Tuning a minibinder against a NadR/Ttd14 AAA domain protein

The target is a NadR/Ttd14 AAA domain-containing protein from Flavobacteriaceae, and the sequence used here may be one domain of it. Its binding site combines a hydrophobic surface rich in aromatic side chains with a polar patch carrying both positive and negative charges.

Target sequence: MEKQIHRIVITGAPGTGKTAVIEALQELGYHIFPEVIREFTSEETALQESPQEATNPIVFAEDSEGFNRRLLRGRQKQYLDGSALAQPLFYDRGLPDVLAYMDYFEQSYTEEFERYCLDHRYDLVFIMPPWESIFHADGGRFETFQQAKELHHSLMSSYERFGYPLIEVPKNTIEKRVAFILEQLNR

The starting design is a 64-residue minibinder with three helices: MSRRGRESAKERVELLIQILLYLMDDGELSDEVKRLIRRGFRLIEEDDEEKLREIIEEFRRALR

Computed backbone of the complex, before any changes:
């Protein structure tokens, strides 16, 4: 029997149109595991005495290992939760994204971090390429676009290191990008 | 062991930008915060501790 495509990652640097594609897939009825950091701020706000402090990124900017470990654990939870669900499942970023961002910012990590990526395997990985016209909201994002390109290369390196071929989603309308992704599931 | 102390101002700005880059795709960052991210990248390259401490306070005000 042919292997069934179960866990699909959609990744990409900021400003690549990833969110619009994810939202379109969700509107079509596909199951989405959302970006983990959203759940961070919501849960910590509920547990903290001062919600404003809990949602402020400045509060978390003191411990890179602690922050990134929380991301890994959150993505692991999404991965494990997918075991009980029908196929296909779309993940908004994957475990190797965490290491890609750490590599980009030259943060060190132990082999425990790599073990998360080795032990939890996705079936298909799509990457959204940087797209300069999306960054031209007012021309004020030039350096952010340069950083997006560098982060894109770090994402590619991280996924390739863990054995994933990346499927680049062509620059196109949201509808055609979604159609491209869904067509790959039938190959 | 002593490297477990306080993060430098540069390291704090780097981590703050890292967190904000995860949030950028959701479209919830103001134009002011986006401008601070761009300036933060430049200040990291200049490695000016006084300016790095200053921009952390600007982020704090903008993120309230």
């Amino acid at each position: 029997m042919e292997k069934q495509i179960h866990r699909i990652v959609i990744t990409g640097a900021p400003g690549t149109g990833k969110t619009a594609v994810i939202e379109a897939l969700q509107e079509l009825g596909y199951h989405i595991f959302p970006e983990v950091i959203r759940e961070f701020t919501s849960e910590e706000t509920a547990l903290q005495e001062s919600p404003q402090e809990a949602t402020n990124p400045i509060v978390f900017a003191e411990d890179s290992e602690g922050f990134n470990r929380r991301l890994l654990r959150g993505r692991q939870k999404q991965y494990l939760d997918g075991s009980a669900l029908a196929q296909p499942l779309f993940y908004d970023r994957g475990l190797p994204d965490v290491l890609a961002y750490m590599d980009y910012f030259e943060q060190s990590y132990t082999e425990e971090f790599e073990r998360y990526c080795l032990d939890h395997r996705y079936d298909l990985v799509f990457i959204m390429p940087p797209w300069e016209s999306i960054f031209h909201a007012d021309g004020g994002r030039f350096e952010t676009f340069q950083q997006a390109k560098e982060l894109h290369h770090s994402l590619m390196s991280s996924y390739e290191r863990f054995g994933y071929p990346l499927i680049e989603v062509p620059k196109n309308t949201i509808e055609k990008r979604v159609a491209f992704i869904l067509e790959q599931l039938n190959r | 062991m002593s490297r477990r102390g306080r993060e430098s101002a540069k390291e704090r700005v780097e981590l703050l930008i890292q967190i904000l880059l995860y949030l950028m795709d959701d479209g919830e960052l103001s134009d002011e915060v986006k401008r601070l991210i761009r300036r933060g990248f430049r200040l990291i390259e200049e490695d000016d501790e006084e300016k790095l401490r200053e921009i952390i306070e600007e982020f704090r005000r903008a993120l309230r």

The binder's first helix makes most of the interface, lying against target I37, P57, F67, Y101 and F105 and reaching target K18, R38 and R93 at its far end. Each variant is built on the best design so far, called the template. All structures and outcomes here are computed rather than measured, with each effect judged by comparing how the predicted interfaces score.

The first variant combines Q18->G, L20->D and R38->E, and it scores far below the starting design. In the template, binder Q18 hydrogen bonds to target N68 and Q107, binder L20 rests on target P57, and binder R38 lies against target E143. The variant cannot be placed on the target reliably, so its contacts are unknown. A helix-weakening glycine, a charge at a hydrophobic contact and an acid beside another acid are all plausible causes.

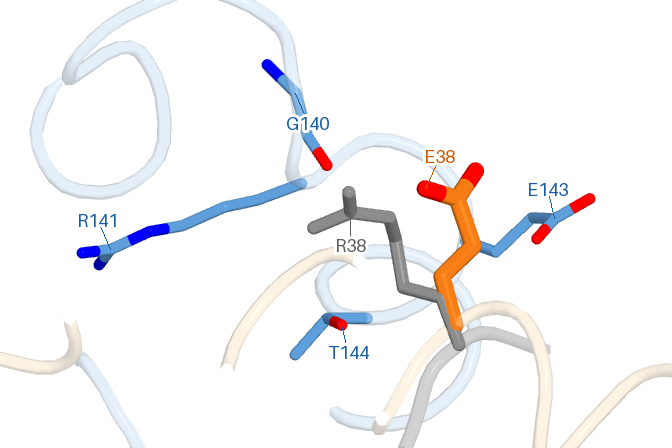
Binder R38->E near target G140, R141, E143 and T144, with the variant laid onto the earlier pose, the old side chain gray, the new one orange and target residues blue. Only one of the repeated predictions is pictured each time, with dashes for its possible hydrogen bonds; the description keeps to bonds found in a majority of the models.

I56->L, in the third helix, scores about level with the template. Both side chains only graze target I58, so exchanging one isomer for the other probably matters little.

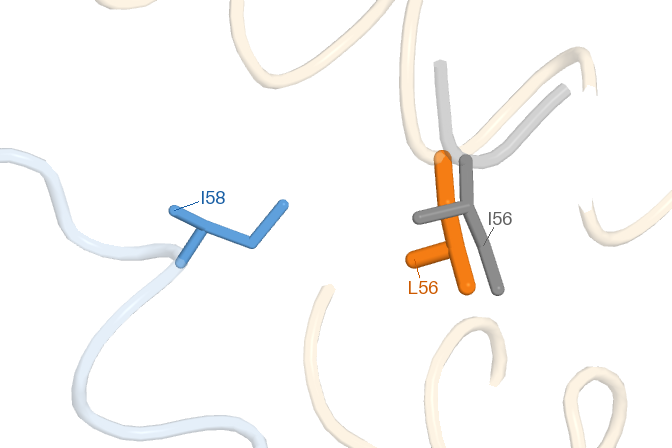
Binder I56->L beside target I58.

With I17->F, in the first helix, the design is a much poorer predicted binder. Both residues lie against target F105. Elsewhere, binder I19 loses target P57 and binder R60 gains a backbone hydrogen bond with target N56. These small shifts do not explain so large a drop, though the bulkier ring may fit badly here.

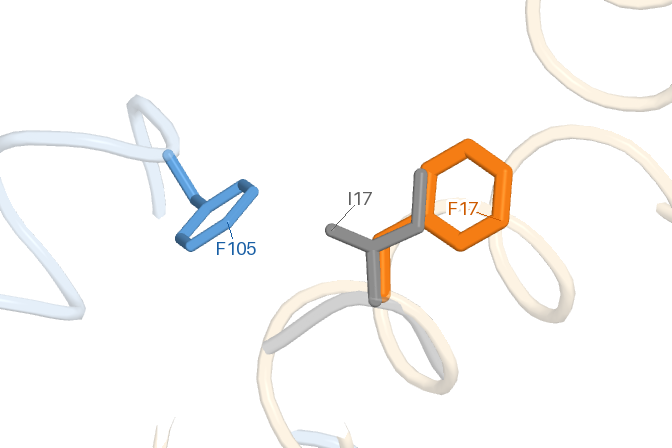
Binder I17->F beside target F105.

D26->Q, at the end of the first helix, is expected to help and becomes part of the template. The aspartate forms a salt bridge with target R38, while the glutamine hydrogen bonds to that arginine and also lies against target E35. Giving up a salt bridge may seem costly, but target E35 and D92 are both nearby. A neutral amide can probably engage the arginine without being repelled by those acids.

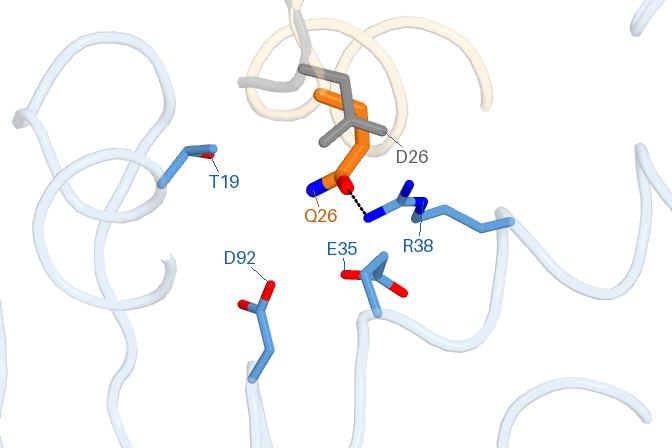
Binder D26->Q among target T19, E35, R38 and D92.

R3->K, E7->M and R38->A together score above the template, and all three are kept. Binder position 3 has no lasting contact either way, and position 7 touches target E62 before and after. In the second helix, binder R38 sits close to the likewise positive target R141, which the alanine merely brushes. Removing like charges at positions 7 and 38 could explain the gain, but neither mutation is tested alone.

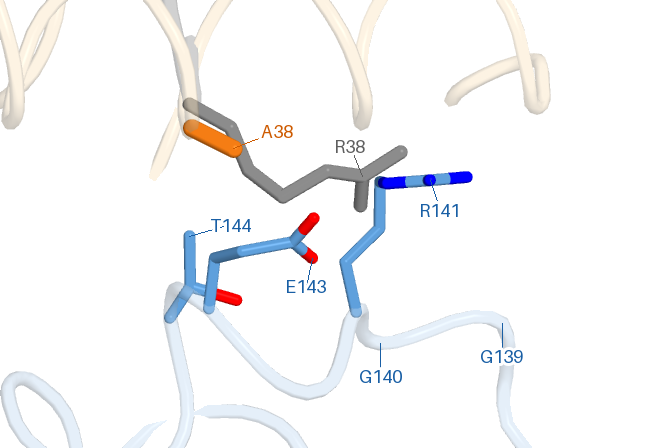
Binder R38->A near target G139, G140, R141, E143 and T144.

The combination of E14->L, Q26->E and R60->K is a poorer predicted binder. Binder position 14 stays on target F105, and position 60 goes from no stable contact to a light touch on target V59. The new E26 restores a salt bridge with target R38, but it also returns a negative charge to the neighborhood of target E35 and D92. That repulsion is a likely contributor.

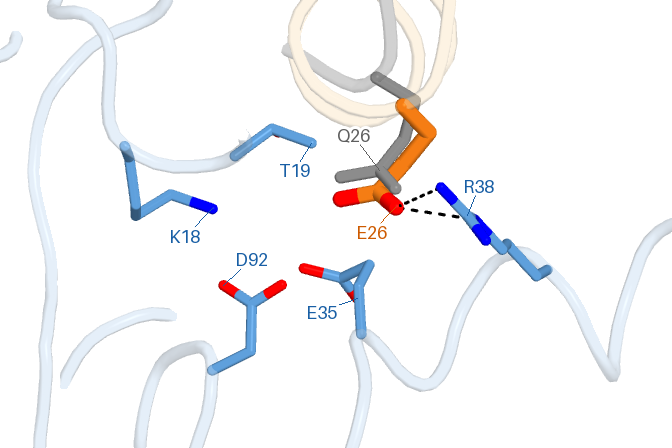
Binder Q26->E among target K18, T19, E35, R38 and D92.

L16->M with L21->K is expected to hurt a great deal. Binder L16 has no persistent contact in this template, and methionine only just reaches target A61. Binder L21, however, sits against target P14 and F105, whereas lysine makes only glancing contacts and leaves F105. Putting a charge between those nonpolar rings seems the more damaging of the two mutations.

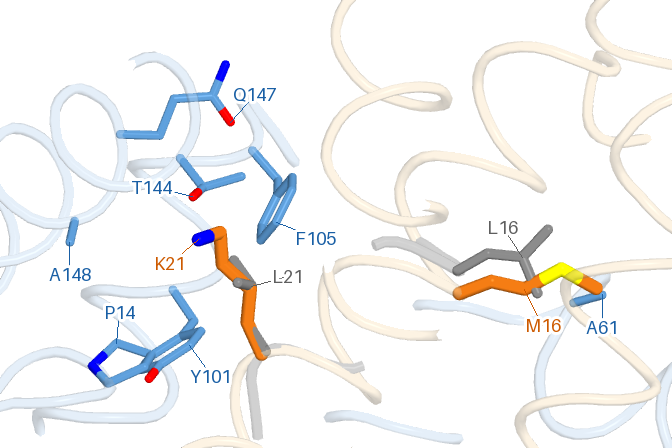
Binder L21->K and L16->M with target residues including P14, A61, Y101, F105 and Q147.

L16->Y makes no real difference to the prediction, so leucine stays. The tyrosine adds a hydrogen bond to target E62 where the leucine had no regular partner. Such a bond may be worth little if water can satisfy both groups equally well.

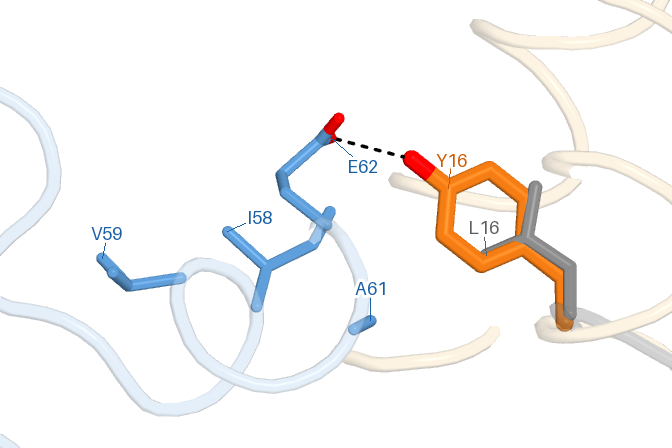
Binder L16->Y near target I58, V59, A61 and E62.

Q26->Y and A38->N together also score level with the template and are not adopted. The tyrosine keeps the glutamine's contact with target E35 and R38 and hydrogen bonds to target K18 and D92, while the asparagine sits closer to target T144 than alanine does. Meanwhile, binder D25 loses its salt bridges to target K18 and R93 and its backbone hydrogen bond with target T19. The gains and losses may cancel.

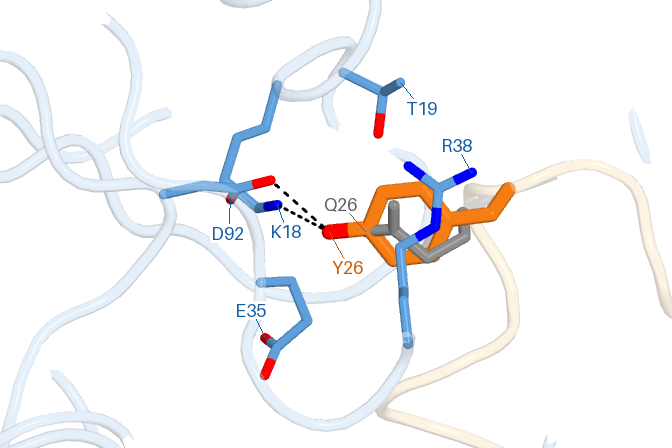
Binder Q26->Y among target K18, T19, E35, R38 and D92.

The variant with L15->H and E28->M is a better predicted binder and becomes the template. Binder L15 lies against target D63 and S64, whereas histidine contacts target A61, S64 and F67 and hydrogen bonds to the backbone of target F60. Binder Q26 also gains hydrogen bonds with target R38 and D92. The histidine is an appealing explanation, since it offers both a ring and a polar anchor. Loop position 28 stays off the target, but losing its negative charge could matter too.

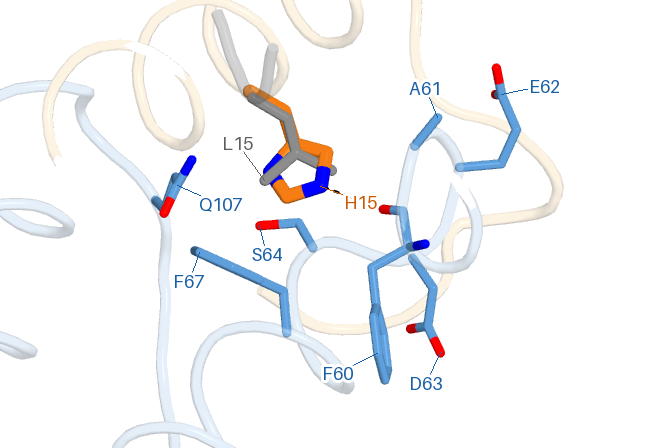
Binder L15->H with target residues including F60, A61, D63, S64 and F67.

S2->Q, H15->F and I19->W score below this new template. Binder position 2 remains out of contact. Phenylalanine keeps the histidine's packing partners but cannot make its hydrogen bond, and tryptophan adds target I37, I58 and A61 to the isoleucine's contacts with P57 and F67. Binder R42 and R60 lose their salt bridges, which suggests that the added bulk shifts how the binder sits.

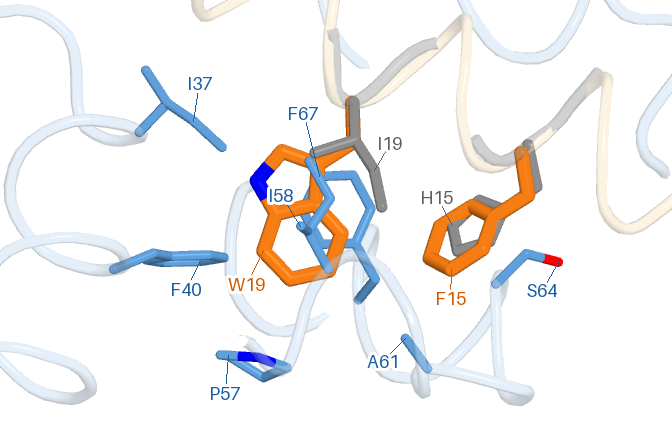
Binder H15->F and I19->W with target residues including I37, P57, A61, S64 and F67.

Pairing E14->N with Y22->L is expected to hurt. Binder position 14 touches target F105 in both forms. Binder Y22 spans target I37, F67, L71, R93 and Y101, but the shorter leucine no longer reaches L71 or R93, and the salt bridge from binder R42 to target E143 also goes. An underfilled pocket at position 22 is the likeliest reading.

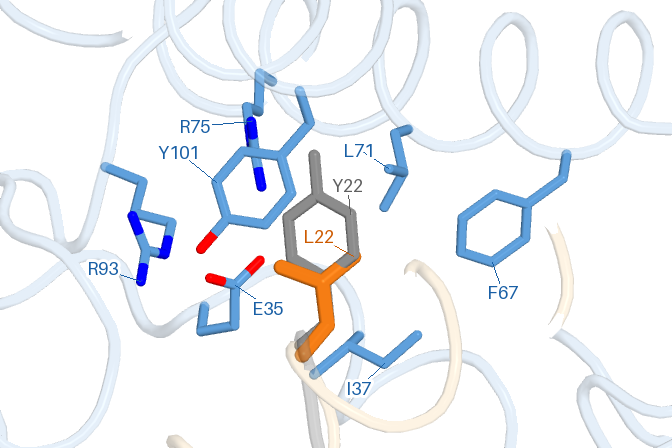
Binder Y22->L with target residues including I37, F67, L71, R93 and Y101.

R12->Q, H15->F and Q26->E give a far poorer predicted binder. Binder position 12 loses its salt bridge with target E62, and position 15 loses its hydrogen bond to target F60. Glutamate at position 26 pairs with target R38, but trades a hydrogen bond to target D92 for like charges beside D92 and E35. Several polar penalties probably add up.

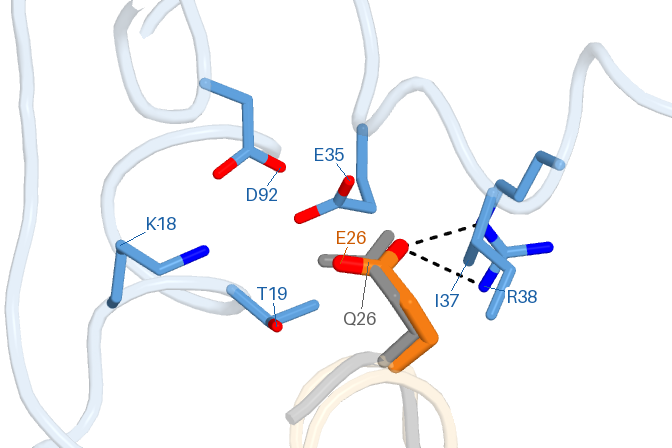
Binder Q26->E among target K18, T19, E35, I37, R38 and D92.

S2->N leaves the score essentially unchanged and is not kept. Neither residue, at the binder's N-terminal end, holds a contact with the target. The salt bridge between binder R42 and target E143 disappears here too, so its loss alone is unlikely to explain the earlier drops.

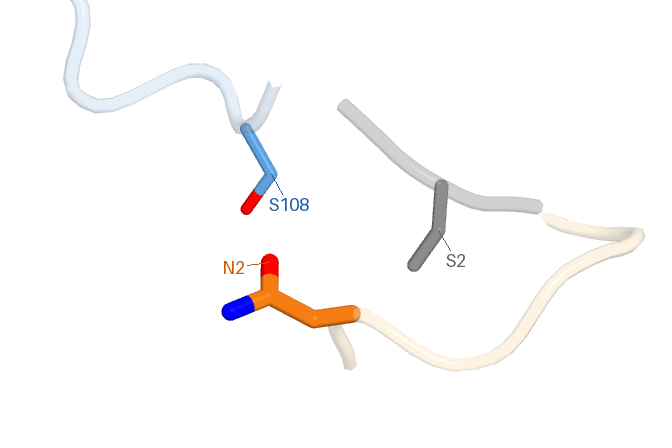
Binder S2->N with target S108, the old binder laid onto the new pose.

D31->E, in the second helix, is likewise neutral in the prediction, and the template stands. The aspartate has no settled partner, and the longer glutamate only skims target G139 and R141, apparently too lightly to count.

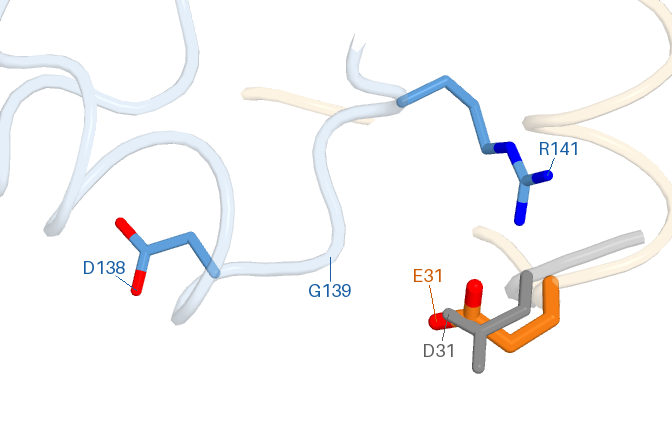
Binder D31->E near target D138, G139 and R141.

A variant carrying R12->E, I17->F and Q26->F scores far below the template. Reversing the charge at binder position 12 removes the salt bridge to target E62. Binder F26 still lies against target E35 and R38 but lacks the glutamine's hydrogen bonds, and binder H15 loses its bond to target F60. Position 17 stays on target F105, yet I17->F caused a large drop by itself earlier and may account for much of this one.

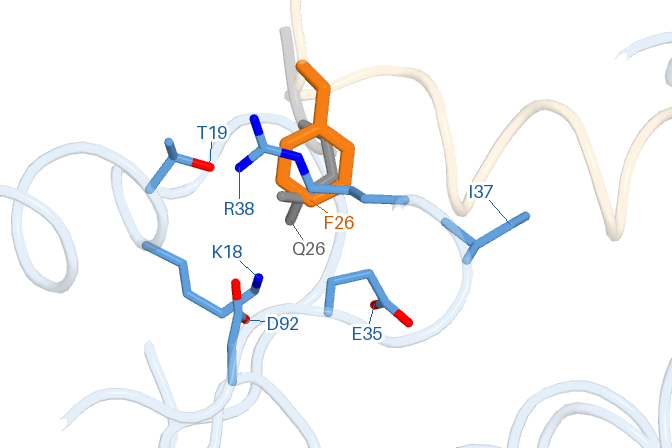
Binder Q26->F among target K18, T19, E35, I37, R38 and D92.

Together, L23->F, D31->E and F41->L are expected to hurt. Binder position 23 extends from target I37 to T41, P57 and F60 as well, while position 41 gives up target F105 and picks up T144. Binder R12 and H15 lose their salt bridge and hydrogen bond, respectively. Since D31->E was neutral alone and here just grazes target G139, suspicion falls on crowding at position 23 or the missing ring at 41.

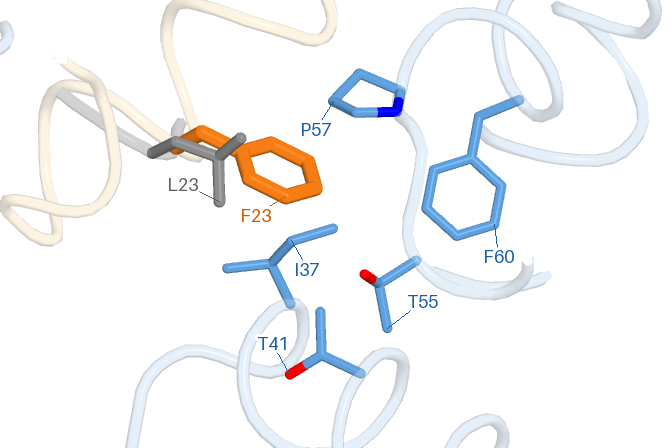
Binder L23->F near target I37, T41, T55, P57 and F60.

With D25->Y, R42->Y and L63->M, the design is a much poorer predicted binder. Tyrosine at binder position 25 keeps the backbone hydrogen bond with target T19 but cannot form the salt bridges to target K18 and R93. Position 42 loses target E143, position 63 loses its backbone hydrogen bond with target N56, and binder Q26 lets go of target D92. Disruption of the polar patch is a reasonable guess, although the D25 salt bridges also vanished in the Q26->Y variant at no net cost.

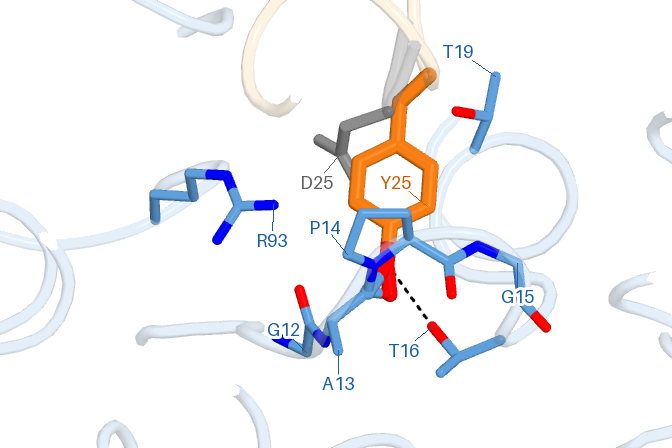
Binder D25->Y with target residues including P14, G15, T19 and R93.

The best design overall is the template established by L15->H and E28->M, which also carries R3->K, E7->M, D26->Q and R38->A. It is a far better predicted binder than the starting design, and its interface is modelled with confidence.

Final sequence: MSKRGRMSAKERVEHLIQILLYLMDQGMLSDEVKRLIARGFRLIEEDDEEKLREIIEEFRRALR

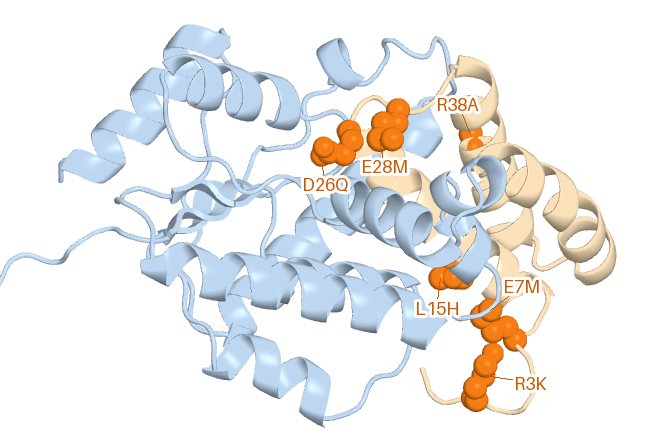
The whole final complex, with the target pale blue, the binder pale orange and the side chains that differ from the start as orange spheres.

The predictions favor a first helix whose side chains match the target's hydrophobic surface in size. On the binder, that means I17 and a nonpolar L21 against target F105, aliphatic residues at 19 and 23, and a long aromatic Y22 reaching target L71 and R93, with F41 supporting from the second helix. Phenylalanine at 17 is the clearest thing to avoid. Larger rings at 19 or 23, lysine at 21 and leucine at 22 or 41 all appear in lower-scoring variants, though only alongside other mutations.

Around that core, the predictions favor polar groups with specific partners: binder H15 with the backbone of target F60, binder Q18 with target N68 and Q107, binder R12 with target E62, and binder D25 with target K18 and R93. Binder position 26 fares best with a neutral side chain that can hydrogen bond, such as glutamine, and position 38 does well when small and uncharged. An acid at 26 or an arginine at 38 sits close to a like charge on the target, so each charge is best judged against all of its neighbors, even when it offers a salt bridge.